An exposed β-strand poses a particular chemical problem: its backbone offers hydrogen bonds to almost any extended chain, so a binder must pair with it while also fitting the side chains around it. The target here, a DUF4198 domain-containing protein from Campylobacter concisus, presents such a strand. All structures and binding effects described here come from prediction, and none from laboratory measurement.

Target sequence: MDKTKLDLKDLSDIQICRLMTITSKRVLNLGETNDFVTKPVGVKIEIVPLQNPAEFRVDKPFKLQVFADGKPLERAKLTGTFAGFLDHKHAFYGMTDEQGITEVLALRPGFWVFEVIYERPYPDAAKCDKETLKTTLSFEIKE

Starting 80-residue minibinder: MLIELIKLQLFIDKNGKEEIRRLAIDIEEKNDGSIRVRLRDLDKGISKTIDLKKSEKEKLSKLLEGFEDPDFDPFDFDFN

In silico complex, binder last:
Amino acid sequence: MDKTKLDLKDLSDIQICRLMTITSKRVLNLGETNDFVTKPVGVKIEIVPLQNPAEFRVDKPFKLQVFADGKPLERAKLTGTFAGFLDHKHAFYGMTDEQGITEVLALRPGFWVFEVIYERPYPDAAKCDKETLKTTLSFEIKE
Amino acid sequence: MLIELIKLQLFIDKNGKEEIRRLAIDIEEKNDGSIRVRLRDLDKGISKTIDLKKSEKEKLSKLLEGFEDPDFDPFDFDFN
């Protein structure tokens, strides 16, 4: 029995209700200077810079940490791109370690966006089947 | 430093009906530990500003936790 062909209907038909949430976190160097941006704000899936992004520079490694439900998320794929990257490819790929941390090397200046996508069953199965959580962190990187 | 959170929620029910919510939250923590929160409903064009004392940080955490629920209305959230 070809389980790909014969079972597709049974597998695919149960996945029609979805909640997709895209949470975009942008760090702006405005107002008072402080380090609160280096802490999670508390959303379900979150990327956190481990130092103030105003200090990030081209060709200088920096660290991002990924949290799920307030705990470090290991083995998460973190991707990055920058404004003007037109071929729909990512300019950075990383995998988080046991502490939810990946080291990033940005080779171009500008406005960068980093992304993690996480899919799981919706907590209230009576309401929906799945949720997809897409979280981003964006900031400017200077030369 | 200011954090801008923009949340887009797309709900697709079992009949293929789509519902979209677009909400924004601006968060600024000041050096004395107080927090300014600005809620914006981008679909209705309404906003609400909440100023929290340092001792009230838990209220922000509860707002953000509820923000993940499509049935939660942050404009009705009781900060008192």

The binder's first strand runs antiparallel to target residues R18 to L28, while its third strand, a helix and nearby loops meet the flanking surface. Each round mutates the baseline, the best design so far, and is compared with it.

Round 1 changes L to Y at position 10, I to L at 20 and L to F at 64. In the first strand, L10 pairs with the backbone of target M20; I20, in a loop, has no steady contact; and L64, in the helix, rests on target V41. Together, the mutations improve predicted affinity, and all enter the baseline. Y10 adds side-chain packing against M20, L20 grazes target L19, and F64 stays on V41. Extra nonpolar contact may explain the gain, though no single mutation can be credited.

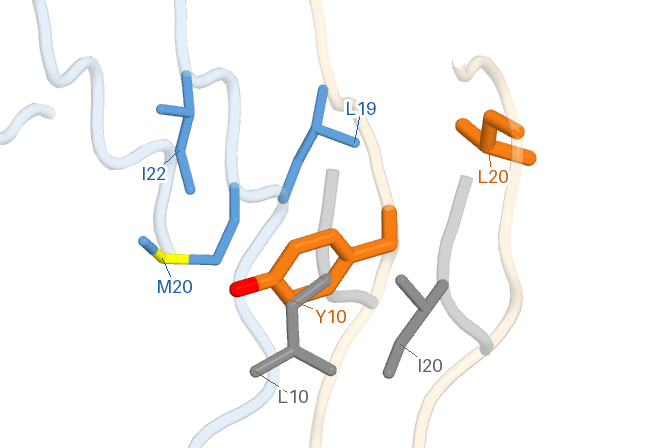
Positions 10 (L to Y) and 20 (I to L) near target L19, M20 and I22, with old side chains gray, new ones orange and target residues blue. The close-ups each come from a single predicted structure, whose polar contacts are dashed; the discussion ignores those that don't recur across predictions.

Round 2 changes I to G at position 12, which shares a backbone hydrogen bond with target R18. The computed effect is strongly beneficial, and G12 is carried forward. The bond remains, while binder F64 gains contact with target G42 and binder E68 with target T21. Removing a branched side chain may let the binder settle more comfortably.

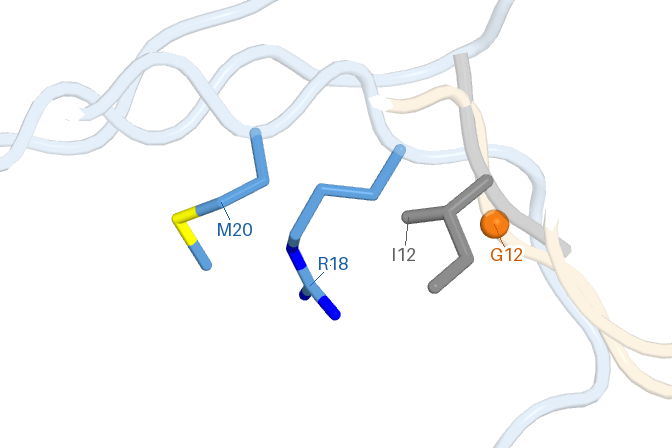
I to G at position 12, with target R18 and M20.

Round 3 changes L to F at position 5 and F to L at 64. L5 lies against target T23 and K25, and F64 covers target V41 and G42. The pair decreases predicted affinity and is dropped. F5 trades T23 for target V41 and V43, while L64 loses G42. Moving the ring from helix to strand apparently covers this patch less well.

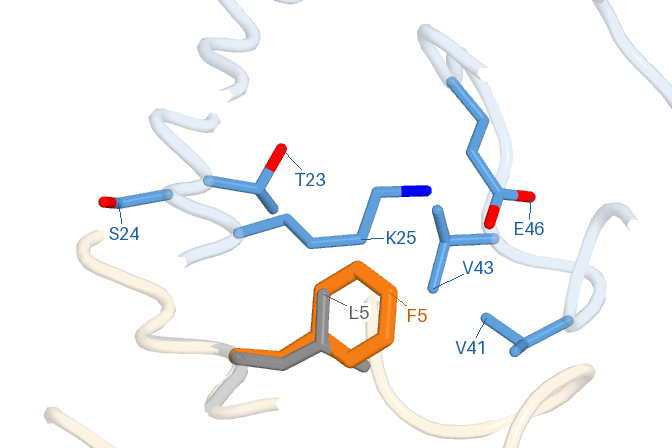
L to F at position 5, with target T23, K25, V41 and V43 among its neighbors.

Round 4 changes E to Q at position 4 and Q to G at 9. E4 forms a salt bridge and a backbone bond with target R26, and Q9 hydrogen-bonds to target T21. Binding is expected to weaken sharply, so the baseline stands. The binder shifts, both positions lose these partners, and G12 unpairs from target R18. Losing a charge and a polar side chain together probably unsettles the strand.

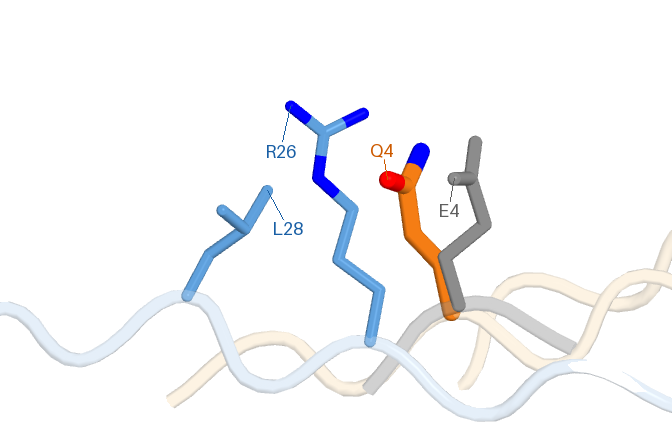
E to Q at position 4, with target R26 and L28.

Round 5 changes E to D at position 4, E to S at 29 and F to L at 64. E4 lies along target R26, E29 in the third strand touches target F36, and F64 covers target V41 and G42. The modelled complex is much weaker, and the variant is discarded. D4 keeps the salt bridge but no longer packs against R26; S29 retains F36 and adds a backbone hydrogen bond to target N34; L64 again loses G42. Binder Q9 also loses its bond to target T21. The shorter side chains may sacrifice too much packing.

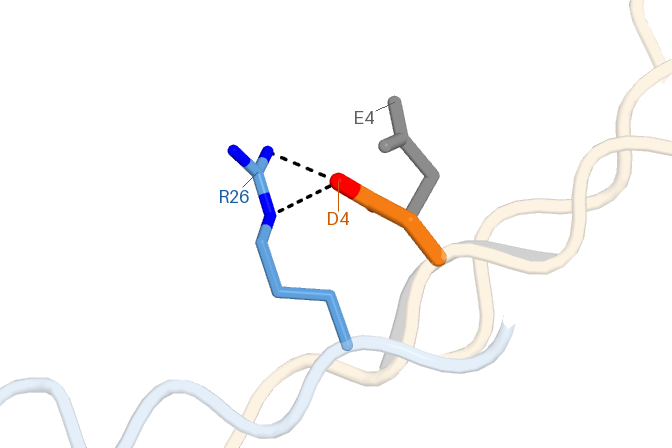
E to D at position 4, with target R26.

Round 6 changes D to E at position 13, I to D at 27 and E to Y at 29. Binder D13 brushes target I16 and C17, while I27 and E29 touch target F36. Predicted affinity falls steeply, and none is kept. The variant has no reliable placement on the target. A carboxylate replacing isoleucine beside an aromatic ring is a plausible cause, but the mutations cannot be separated.

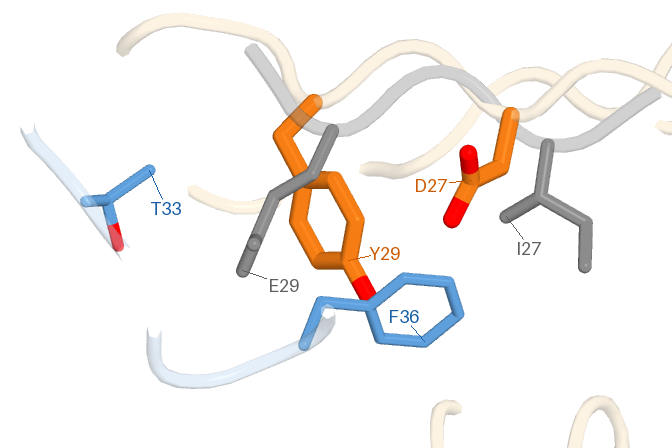
Positions 27 (I to D) and 29 (E to Y), laid onto the earlier design's pose beside target T33 and F36.

Round 7 changes D to N at binder position 13, which only skims target I16 and C17. Alone, it gives a severely compromised predicted affinity and is set aside. The binder moves, leaving N13 just touching target Q15 and breaking the distant backbone bonds to target R26 and L28. The charge may help position the strand, although the aspartate's faint contacts do not explain so large an effect.

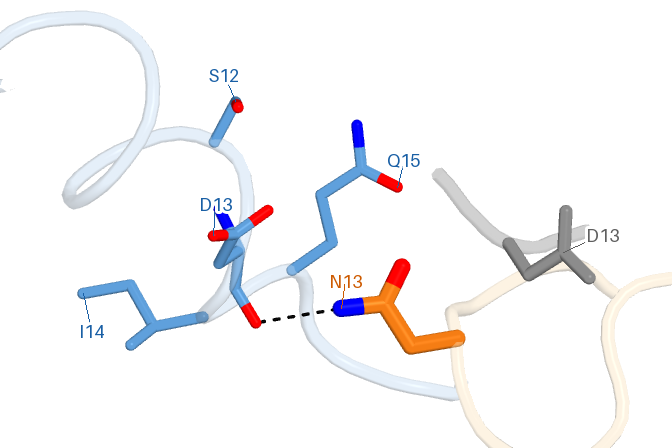
D to N at binder position 13, with the old binder laid onto the new pose beside target residues S12 to Q15.

Round 8 changes L to I at position 5 and I to V at 27. L5 touches target T23 and K25, and I27 touches target F36. The computed effect is beneficial, and both join the baseline. I5 keeps K25 and exchanges T23 for target V41, V27 stays on F36, and binder E68 picks up T23. Isoleucine's β-branched shape suits strands and may fit here better, though either mutation could be responsible.

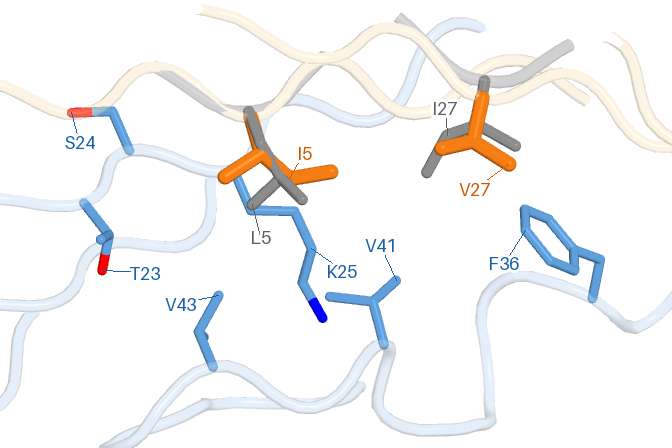
Positions 5 (L to I) and 27 (I to V), with target residues including K25, F36 and V41.

Round 9 changes E to K at position 29, next to target F36. Predicted affinity is essentially unchanged, so E29 stays. K29 makes the same contact, suggesting that the hydrocarbon stem common to both residues matters more than the sign of the charge.

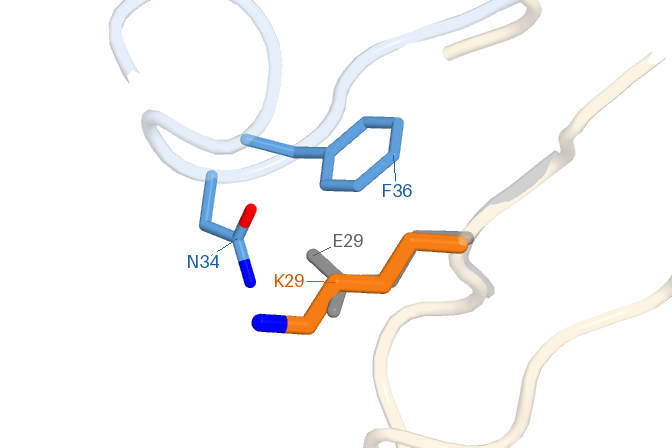
E to K at position 29, with target N34 and F36.

Round 10 changes I to F at position 3, which nestles among target K25, F36 and V37. The interaction is expected to weaken greatly, and I3 is retained. F3 reaches target V27 and V41 but loses V37, while binder E4 stops packing against target R26 and binder F64 leaves target V43. The ring probably displaces its neighbors, so touching more residues need not mean fitting better.

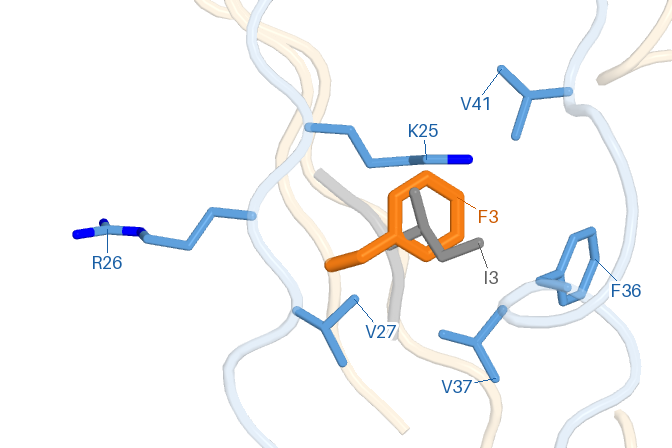
I to F at position 3, with target K25, V27, F36, V37 and V41 among the residues shown.

Round 11 changes I to Y at position 3 and K to Y at 7. I3 contacts target K25, F36 and V37, and K7 rests on target T23. The modelled complex is far weaker, and the baseline holds. Y3 abandons K25 and V37 for target V27 and V41. Y7 spreads onto target T21 and V43, while binder E68 loses T21 and T23. As in round 10, a ring at position 3 seems too bulky, and Y7 may add crowding.

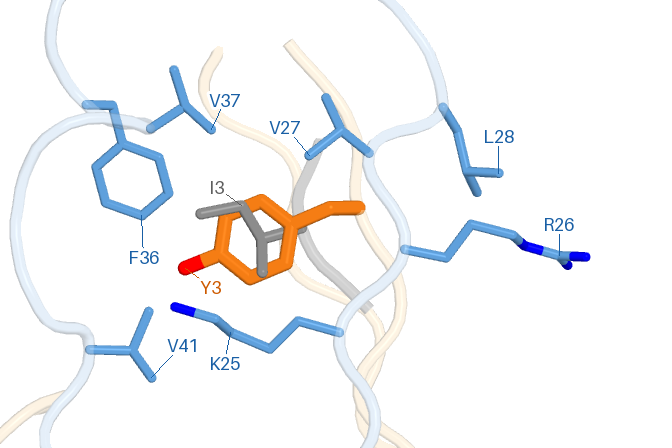
I to Y at position 3, with target residues including K25, V27, F36 and V37.

Round 12 changes L to P at position 8, E to K at 29 and K to Q at 30. L8 pairs with the backbone of target I22, E29 touches target F36, and K30 has no lasting contact. Predicted affinity drops heavily, and the set is rejected. No dependable binding arrangement emerges. Since K29 alone is neutral, suspicion falls on proline, which lacks the amide hydrogen used in strand pairing.

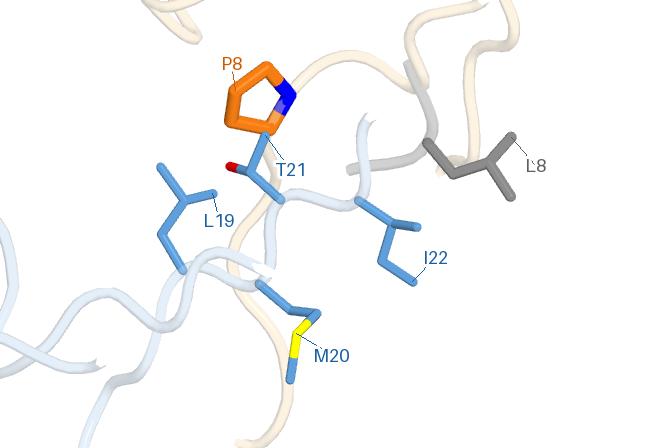
L to P at position 8, laid onto the earlier design's pose beside target L19 to I22.

Round 13 changes F to Y at position 64 and E to Q at 68. F64 covers target V41, G42 and V43. E68, in a loop, touches target T21, T23, V43 and K44 and hydrogen-bonds to the K44 backbone. Predicted affinity is compromised, and neither is adopted. Y64 loses G42, and Q68 loses both threonines but keeps the hydrogen bond. The added hydroxyl or the lost charge may loosen the fit.

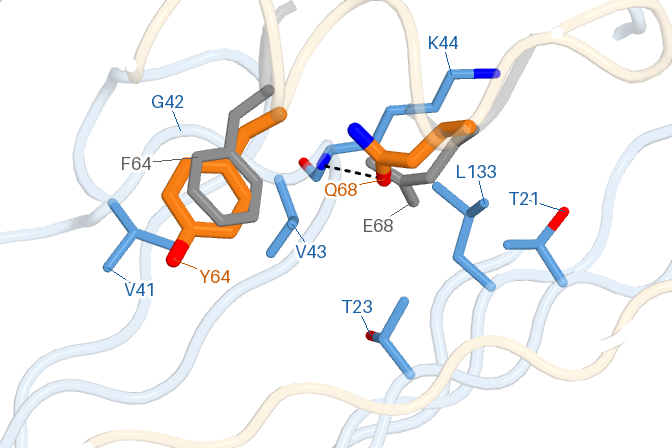
Positions 64 (F to Y) and 68 (E to Q), with target T21, T23 and V41 to K44 among their neighbors.

Round 14 changes N to D at position 15 and E to D at 68. N15, in a loop, grazes target Q15, while E68 spans target T21, T23, V43 and K44. The computed effect is detrimental, leaving the baseline in place. D15 has no steady contact, and D68 holds V43 and K44 but loses the threonines. Taken with round 13, this suggests that position 68 needs both length and charge, though neither round isolates it.

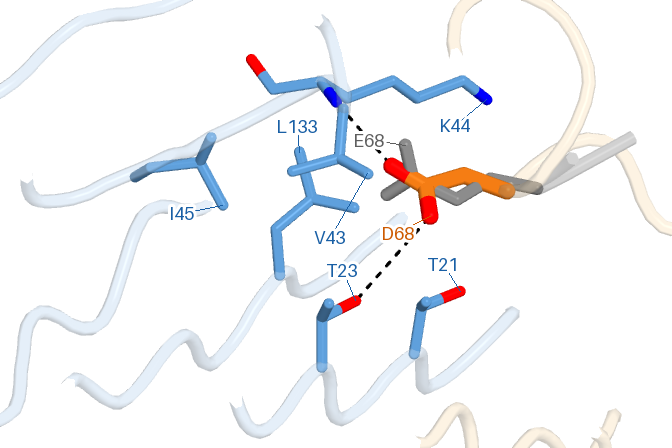
E to D at position 68, with target residues including T21, T23, V43 and K44.

Round 15 changes I to L at position 6, whose backbone pairs with target S24. The mutation greatly decreases predicted affinity, so I6 remains. L6 makes the same bond, and the contacts offer no explanation. Isoleucine's greater preference for strands may help hold the binder in shape.

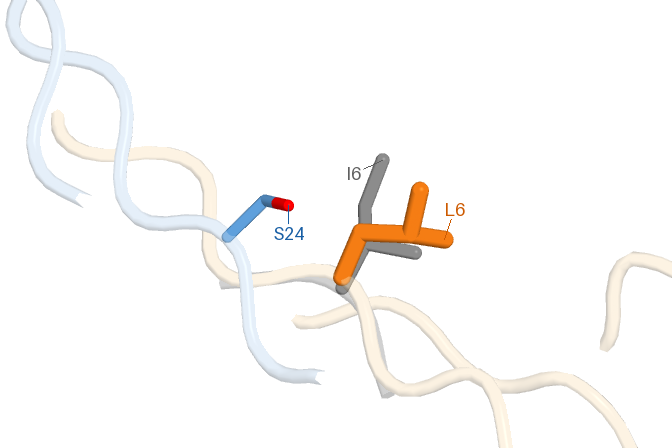
I to L at position 6, with target S24.

Round 16 changes L to A at position 8 and E to R at 29. L8 pairs with target I22, and E29 touches target F36. Binding is expected to weaken, and the pair is dropped. Both contacts persist, but binder E4 no longer packs against target R26. Because position 29 tolerates lysine, the likelier cause is alanine, which may support the strand less well.

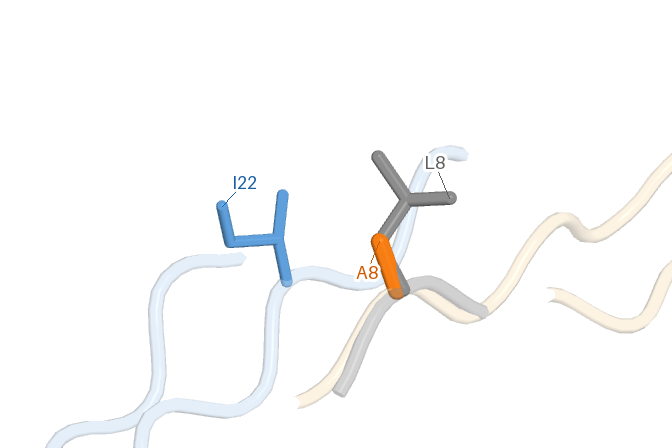
L to A at position 8, with target I22.

The best design overall comes from round 8 and carries I5, Y10, G12, L20, V27 and F64. Its interface is modelled with confidence, and its predicted binding is far better than that of the starting design.

Its sequence: MLIEIIKLQYFGDKNGKEELRRLAIDVEEKNDGSIRVRLRDLDKGISKTIDLKKSEKEKLSKLFEGFEDPDFDPFDFDFN

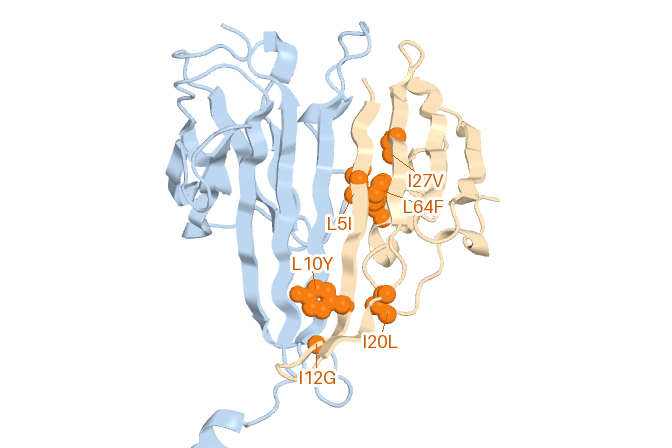
The final complex, with the target pale blue, the binder pale orange and side chains that differ from the start as orange spheres.

For this target, the predictions favor an unbroken binder strand whose even positions from 2 to 12 pair with target L28 back to R18. Along it, they favor isoleucine at 3 against target F36 and V37, isoleucine at 6, glycine at 12 and aspartate at 13. Evidence from combined mutations also supports glutamate at 4 for target R26, isoleucine at 5, leucine at 8, glutamine at 9 for target T21 and tyrosine at 10 on target M20.

Beside the strand, the same combined evidence favors a small hydrophobic residue at 27 on target F36, phenylalanine at 64 over target V41 to V43, and glutamate at 68 reaching from the target's threonines to K44. Position 29 accepts glutamate or lysine. The predictions argue against rings at 3, proline within the pairing strand, a charge at 27, and shortening or neutralizing the acids at 4 and 68. Even the mild swaps to leucine at 6 and asparagine at 13 carry a large predicted cost.